Client: What is the target?

Consultant: It is TusB from Acinetobacter, a subunit of a sulfurtransferase complex.

Client: And the site?

Consultant: It spans helices, strands and loops, with an aromatic and aliphatic patch bordered by charged and polar side chains.

Client: The target sequence is: MSTLFLIQSDFAATPHILNKLQSLYMQDDFIILMGEAVQFITDAFLQTLNKIYLLETDCDTLMNLDIKNIEIIQYQDFAKLCIQHTRCISLK

The starting binder, a nanobody numbered sequentially along its chain, is: QVQLVESGGGLVQAGDSLRLSCAASGRTIKLYDMGWFRQALGKEREFVAVIEGVTGSTYYTDSVKGRFTISRDNAKNTVYLQMNSLKPEDTAVYYCARERRGTRFYYDSEEGYDYWGQGTQVTVSS

Computed backbone of the complex, before any changes:
């Protein structure tokens, strides 16, 4: 069973939270990067993954970045991800 | 582990339609991107179509756009490829595949997928 990780940490905490995520992450897991944590999309670990989900409302500051392993989602997609996972972990 | 089984292949004439099915068992394919690839005799396996698991967005190789439609039925844990206006050039073994999570690859690359079916033969005569 896959885990859905919600990365909701503020800017100062996010480096530590991403280290924690790396220790918990398994191949089939899903990641949504939210709020201020979105500023860390270029993190080395995150860039090894096939896909990271970002809410459309969080992506204004990323408009000109050429990052290919992100998928921009709407709130309905976010809800689908949350409903379809029995294990959701918020890291903040 | 997920097991993928393709069906629906066969011999048809140019201009005919055919619908392929890919039934998954062992694990759900819900939320995972699912793709179709094909391999003609003597050629490398090539990307045909993908459907994204979360958004439902679809992408196709240029040679099949407008003729092929990928879809999914999550309740049946099944992916479909509707192939219309078939041409002899579409003759191939067709494979379905589930996206590889946790390793960065593009959706049109075989390396982006870690579970594959055994394939179903589609033969289009002129």
């Amino acid at each position: 069973m896959s885990t859905l990780f919600l990365i909701q940490s503020d800017f100062a905490a996010t480096p530590h939270i991403l280290n924690k995520l790396q220790s918990l992450y398994m191949q089939d897991d899903f990641i949504i990067l939210m709020g201020e944590a979105v500023q860390f999309i270029t993190d080395a670990f995150l860039q090894t993954l096939n896909k990271i989900y970002l809410l459309e409302t969080d992506c204004d500051t990323l408009m000109n970045l050429d990052i290919k392993n992100i998928e921009i989602i709407q709130y309905q997609d976010f809800a689908k991800l949350c409903i379809q996972h029995t294990r959701c972990i918020s890291l903040k | 582990q997920v097991q993928l089984v393709e069906s629906g292949g066969g011999l048809v004439q140019a201009g005919d339609s055919l619908r392929l099915s890919c039934a998954a068992s062992g694990r759900t394919i819900k939320l995972y991107d699912m793709g179709w690839f094909r391999q003609a005799l003597g050629k490398e396996r090539e990307f045909v179509a993908v459907i994204e698991g979360v958004t439902g967005s679809t992408y196709y190789t240029d040679s099949v756009k407008g003729r092929f439609t990928i879809s999914r039925d999550n309740a049946k844990n099944t992916v479909y490829l509707q192939m219309n206006s078939l041409k002899p050039e579409d003759t191939a073994v067709y494979y379905c595949a589930r996206e590889r999570r946790g390793t960065r690859f593009y959706y049109d690359s075989e390396e982006g997928y870690d579970y594959w079916g055994q394939g179903t033969q589609v033969t289009v005569s002129s």

Consultant: All the structures and binding effects here are computed, and none is measured. We compare each candidate with the baseline, the best design so far.

Client: Is tyrosine in place of the binder's Val54, in CDR2, good or bad for binding?

Consultant: Very bad, by prediction. Valine nestles against the target's Tyr53, Asp77 and Leu81, and its backbone hydrogen-bonds to Lys80. With tyrosine, no reliable pose emerges, so we can only infer that the ring is too bulky.

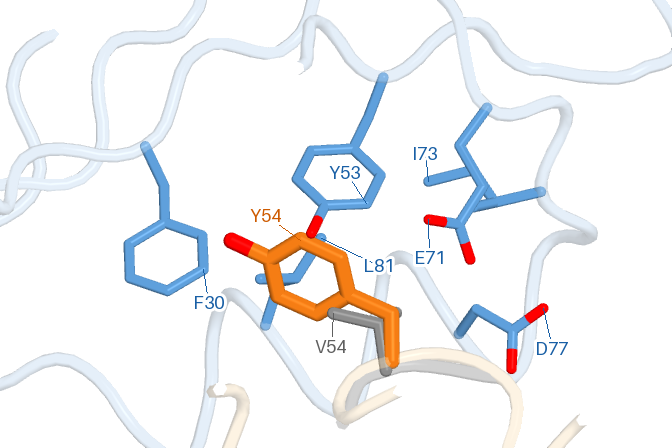
Tyrosine in place of Val54, laid onto the earlier pose near the target's Tyr53, Asp77 and Leu81, with the old side chain gray, the new one orange and target residues blue. Each close-up shows one of several predicted models, with close polar atoms joined by dashes; a bond that most other predictions lack is treated as absent in the text.

Client: How does isoleucine in place of Val54 stack up against the baseline?

Consultant: Behind it in predicted binding, and again the placement is uncertain. Isoleucine is only a carbon larger, which suggests that valine already fills the space by the target's Tyr53 and Leu81. Valine stays.

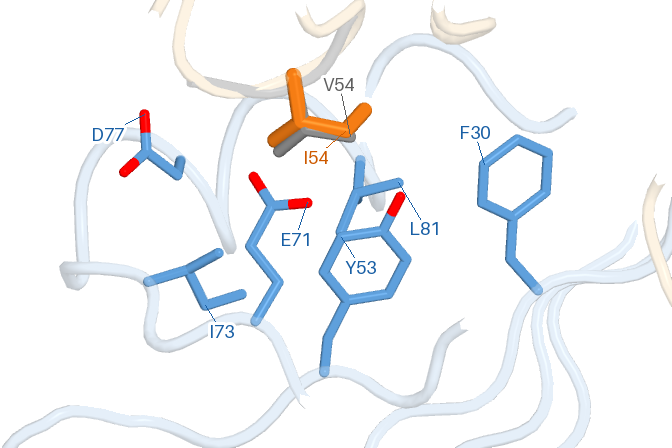
Isoleucine in place of Val54, with the target's Tyr53, Asp77 and Leu81.

Client: Does proline in place of the binder's Leu31, in CDR1, gain or lose affinity?

Consultant: It loses predicted affinity. Leucine lies among the target's Phe30, Lys80, Leu81 and Gln84, a largely greasy setting. Proline yields no trustworthy pose; its ring may force the loop out of shape.

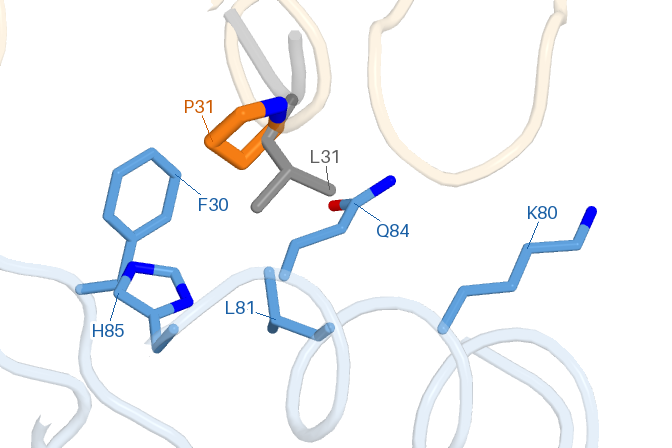
Proline in place of Leu31, with the target's Phe30, Lys80, Leu81 and Gln84.

Client: Does proline in place of the binder's Arg104, in CDR3, make the association less stable?

Consultant: Yes, it is predicted to. Arginine hydrogen-bonds to the target's Gln47, touches Asn69 and pairs backbone to backbone with Thr48. Proline has no amide hydrogen and restricts the backbone, which could upset that pairing, though the model is too uncertain to show it.

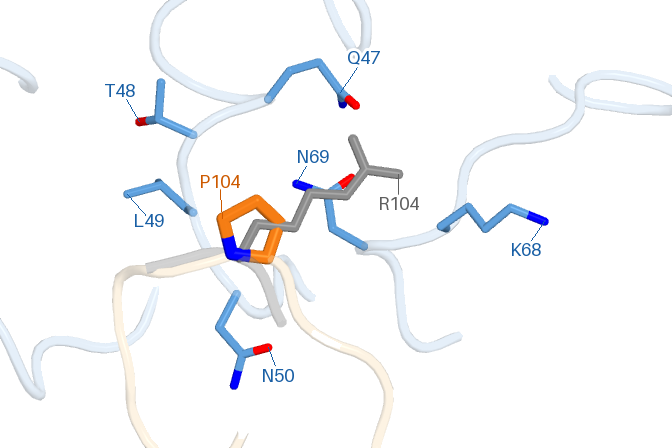
Proline in place of Arg104, with the target's Gln47, Thr48 and Asn69.

Client: Is lysine in place of the binder's Arg100, also in CDR3, good or bad?

Consultant: Neither, in the prediction. Both residues hydrogen-bond to the target's Asn50 through their backbone, and both are positive. The binder's Arg101 adds a hydrogen bond to the target's Tyr53 without evident benefit, so the baseline stands.

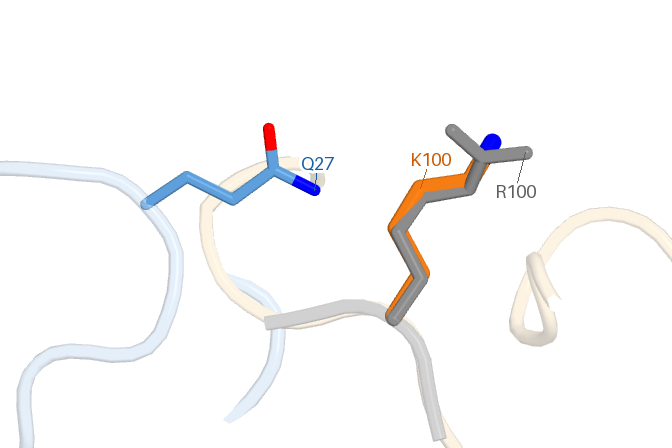
Lysine in place of Arg100, with the target's Gln27.

Client: How does threonine in place of the binder's Lys30, in CDR1, compare?

Consultant: It comes out ahead in predicted binding and joins the baseline. Either residue rests against the target's Gln84. Elsewhere, the binder's Arg104 gains a hydrogen bond to the target backbone, while its Tyr32 and Arg101 each give one up. These contacts don't clearly explain the gain.

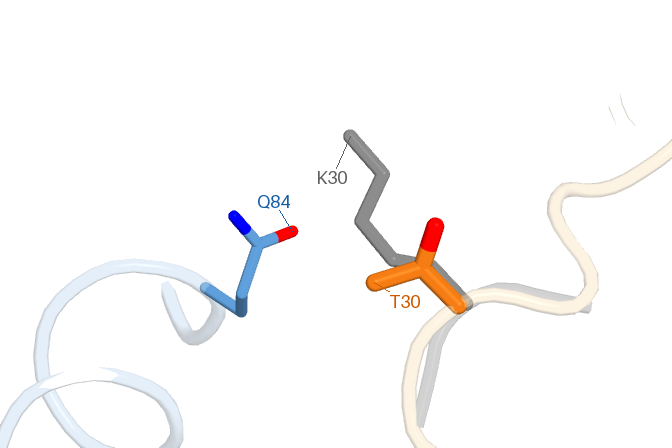
Threonine in place of Lys30, with the target's Gln84.

Client: Tell me whether glutamine in place of the binder's Leu31 gains or loses affinity.

Consultant: Computed affinity falls, and the binder finds no convincing position. A polar amide probably suits the target's Phe30 and Leu81 less well than leucine's hydrocarbon does. We keep leucine.

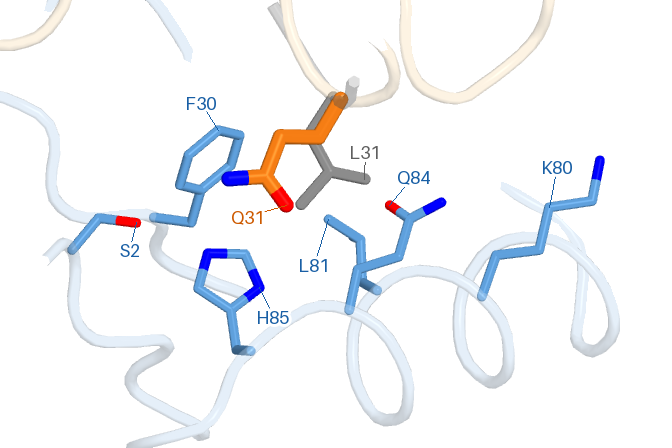
Glutamine in place of Leu31, with the target's Phe30, Leu81 and Gln84.

Client: Does leucine in place of the binder's Thr103, in CDR3, destabilize the association?

Consultant: No, predicted stability is about the same. Both side chains merely graze the target's Thr48, Leu49 and Asn50, so the extra hydrocarbon seems to find little to bury. Threonine remains.

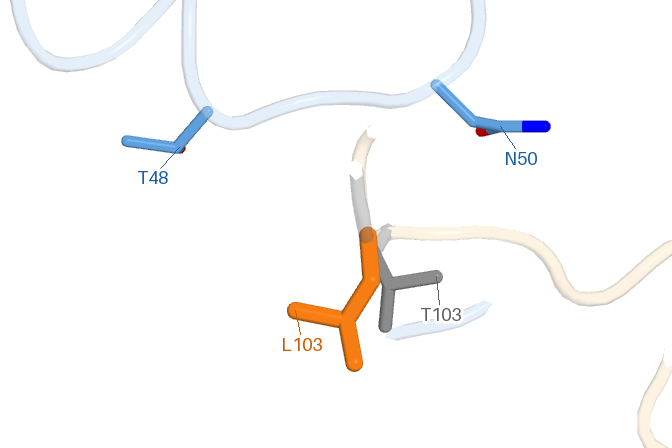
Leucine in place of Thr103, with the target's Thr48 and Asn50.

Client: Good or bad for binding: valine in place of the binder's Arg104?

Consultant: Neither is predicted, so arginine stays. Valine gives up the hydrogen bond to the backbone of the target's Gln47 and the close fit against Thr48, but retains the backbone pairing with Thr48. Taken with the proline result, this suggests the backbone matters more here than the side chain.

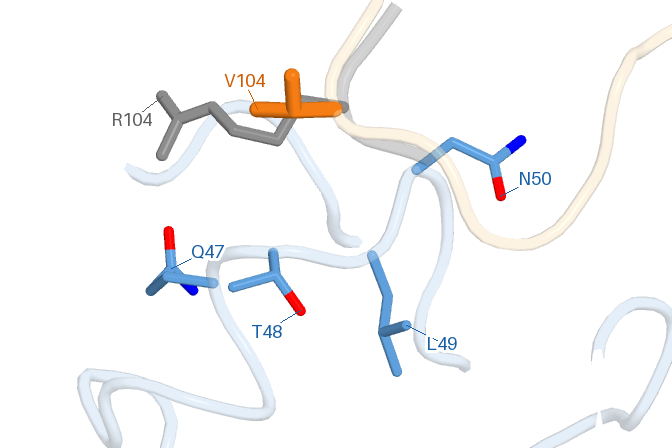
Valine in place of Arg104, with the target's Gln47 and Thr48.

Client: Where does phenylalanine in place of the binder's Gly102, in CDR3, stand against the baseline?

Consultant: Behind it, as modelled. The ring reaches the target's Tyr25 and Leu49, but glycine's backbone hydrogen bond to Asn50 disappears. Nearby bonds reshuffle: the binder's Glu99 lets go of that asparagine, while its Arg101 pairs with it. The new greasy contact apparently fails to repay disturbing the loop.

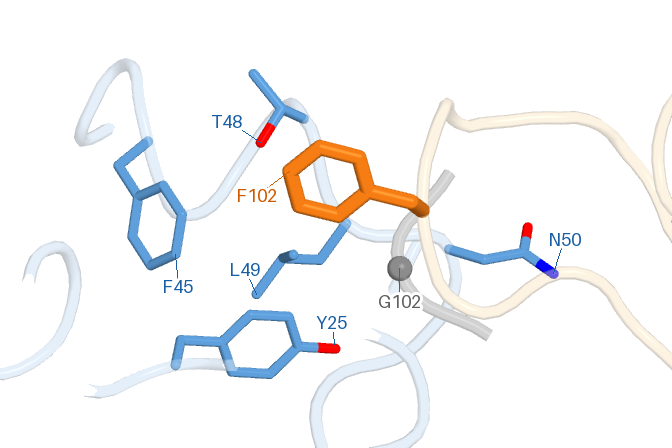
Phenylalanine in place of Gly102, with the target's Tyr25, Leu49 and Asn50.

Client: Does arginine in place of the binder's Tyr32, in CDR1, gain or lose affinity?

Consultant: It gains predicted affinity and is carried forward. Tyrosine leans on the target's Phe30, whereas arginine forms a salt bridge with Asp28, a plausible source of the gain. CDR3 also adjusts, shedding some hydrogen bonds, while its Arg101 settles against the target's Lys51 and Tyr53 and its Phe105 backbone bonds to Asn50.

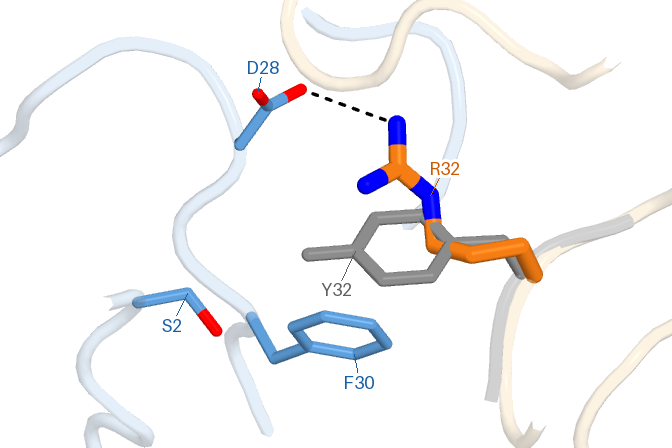
Arginine in place of Tyr32, with the target's Asp28 and Phe30.

Client: Does valine in place of the binder's Leu31 make the association less stable?

Consultant: No, the modelled association becomes more stable, and valine enters the baseline. It keeps leucine's contacts with the target's Phe30, Lys80, Leu81 and Gln84. The smaller hydrophobic side chain may let its neighbors sit closer: the binder's Arg32 now meets the target's Phe30, its Arg98 forms a salt bridge with Asp28, and its Arg100 touches Gln27.

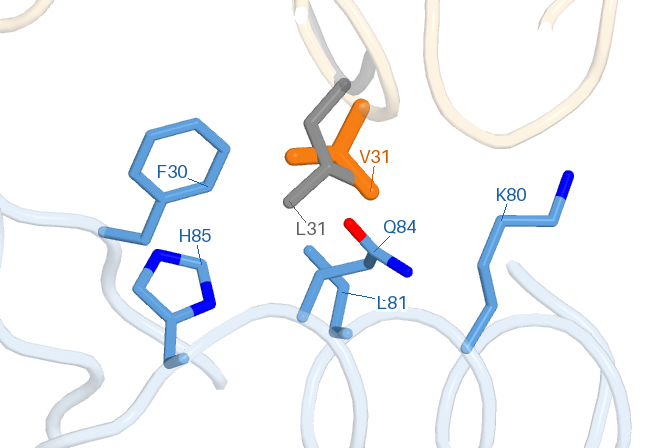
Valine in place of Leu31, with the target's Phe30, Lys80, Leu81 and Gln84.

Client: Is leucine in place of the binder's Tyr106, in CDR3, good or bad?

Consultant: Very bad for predicted binding. Tyrosine lies against the target's Asn50, Lys68 and Asn69, while leucine only brushes Asn50 and Lys68. The binder's Phe105 also loses its backbone bond to that asparagine, so the broad ring may steady this stretch of loop.

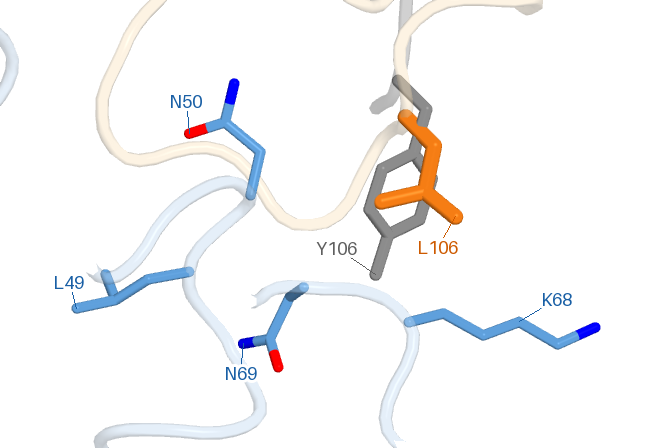
Leucine in place of Tyr106, with the target's Asn50, Lys68 and Asn69.

Client: How does leucine in place of the binder's Gly102 stack up?

Consultant: Far behind the baseline in the prediction. The binder adopts a different pose, with leucine against the target's Gln76 and glycine's bond to Asn50 gone. Since phenylalanine also fares poorly, the loop probably needs glycine's small size or backbone freedom.

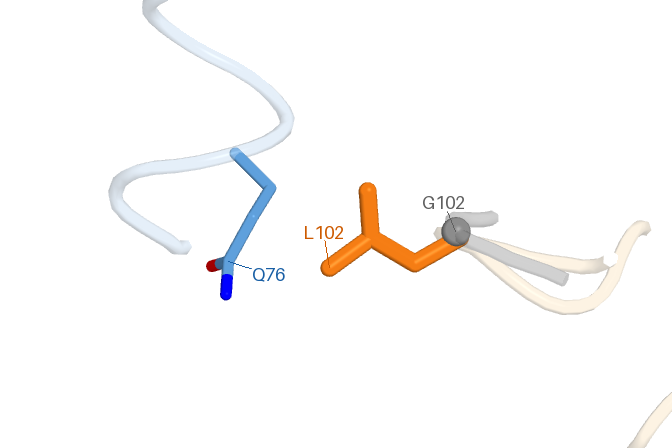
Leucine in place of Gly102, with the old binder laid onto the new pose near the target's Gln76.

Client: Tell me whether tyrosine in place of the binder's Arg32 now gains or loses affinity.

Consultant: It loses affinity, as computed. Tyrosine touches the target's Phe30 and hydrogen-bonds to Asp28, but cannot supply arginine's salt bridge, and CDR3 rearranges its bonds. Arginine is favored with either leucine or valine before it, which supports the value of a positive charge here. It stays.

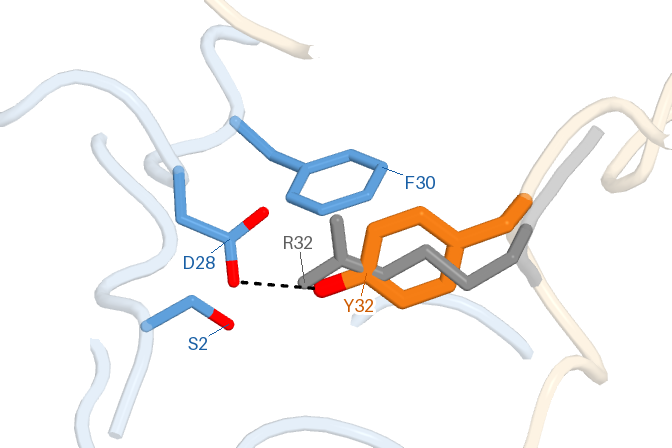
Tyrosine in place of Arg32, with the target's Asp28 and Phe30.

Client: Does threonine in place of the binder's Arg101, in CDR3, destabilize the association?

Consultant: Yes, the predicted loss is large. Arginine stretches across the target's Asp28, Phe30, Lys51 and Tyr53, hydrogen-bonding to Tyr53 and pairing its backbone with Asp28, despite the like charge of Lys51. Threonine is presumably too short for that. The pose changes, leaving it by the target's Gln76, Asp77 and Lys80.

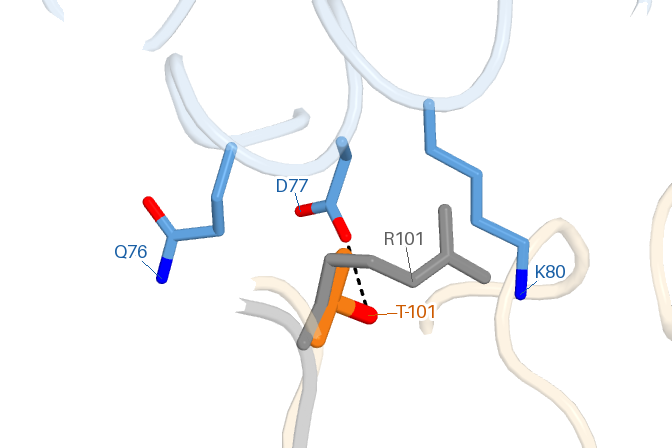
Threonine in place of Arg101, with the old binder laid onto the new pose near the target's Gln76, Asp77 and Lys80.

Client: Good or bad: tyrosine in place of the binder's Val31?

Consultant: Very bad, the prediction says, with no dependable pose to inspect. Valine fits among the target's Phe30, Lys80, Leu81 and Gln84, and a large ring probably overfills that space.

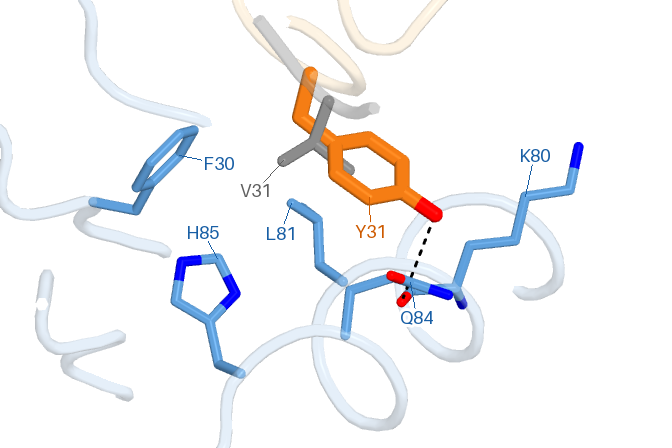
Tyrosine in place of Val31, with the target's Phe30, Lys80, Leu81 and Gln84.

Client: How does histidine in place of the binder's Arg101 compare with the baseline?

Consultant: It falls far behind in modelled binding. Histidine holds on to the target's Asp28 and Phe30 and bonds to Gln27 and Asp29, but misses Lys51 and Tyr53. The binder's Arg98 salt bridge and Phe105 backbone bond vanish too. As with threonine, arginine's reach and charge seem hard to replace.

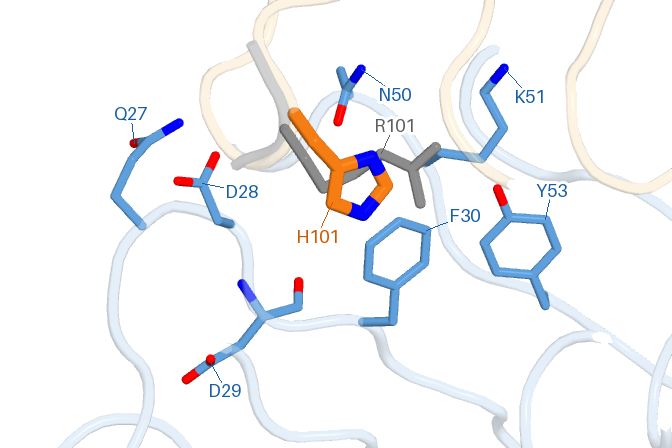
Histidine in place of Arg101, with the target's Asp28, Phe30, Lys51 and Tyr53.

Client: Does arginine in place of the binder's Tyr106 gain or lose affinity?

Consultant: It loses a great deal of predicted affinity. Arginine only skims the target's Lys68, giving up tyrosine's contacts with Asn50 and Asn69, and the binder's Phe105 again loses its backbone bond. Repulsion from the lysine may contribute, but uncharged leucine also fares badly, so the missing ring is the likelier cause.

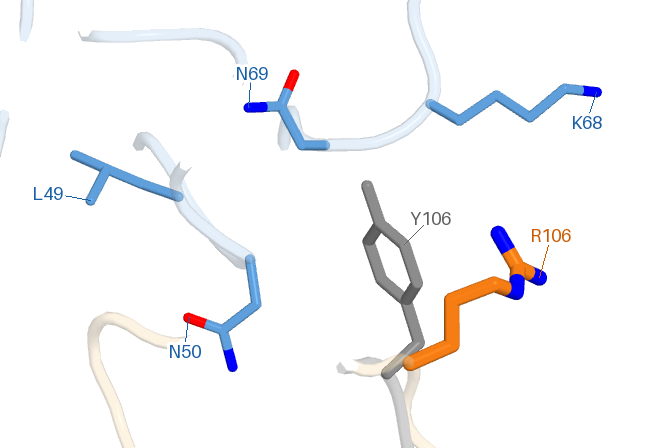
Arginine in place of Tyr106, with the target's Asn50, Lys68 and Asn69.

Client: Which design is best overall?

Consultant: The one with threonine in place of Lys30, valine in place of Leu31 and arginine in place of Tyr32, all in CDR1. Its predicted binding is far better than the starting design's, and its interface is modelled with confidence.

Its sequence is: QVQLVESGGGLVQAGDSLRLSCAASGRTITVRDMGWFRQALGKEREFVAVIEGVTGSTYYTDSVKGRFTISRDNAKNTVYLQMNSLKPEDTAVYYCARERRGTRFYYDSEEGYDYWGQGTQVTVSS

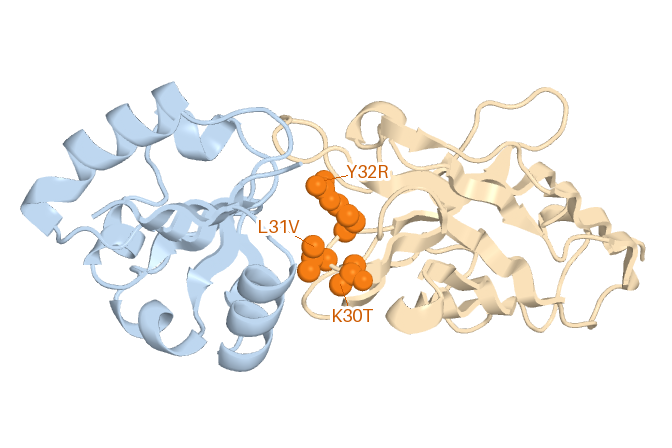
The whole final complex, with the target pale blue, the binder pale orange and the side chains that differ from the start as orange spheres.

Client: So what does this target want from a binder?

Consultant: The predictions favor compact hydrophobic side chains at the binder's positions 31 and 54, where valines meet the patch around the target's Phe30, Tyr53 and Leu81. They favor arginine at 32 to pair with the target's Asp28, and threonine over lysine at 30. In CDR3, they favor arginine at 101 to reach across to the target's Tyr53, glycine at 102 for the backbone bond to Asn50, and tyrosine at 106 against Asn50, Lys68 and Asn69.

The binder's positions 100, 103 and 104 appear more tolerant, probably because they bond mainly through the backbone. The predictions argue against proline at 31 or 104, a polar amide at 31, extra bulk at 31, 54 or 102, a shorter side chain at 101, and loss of the ring at 106.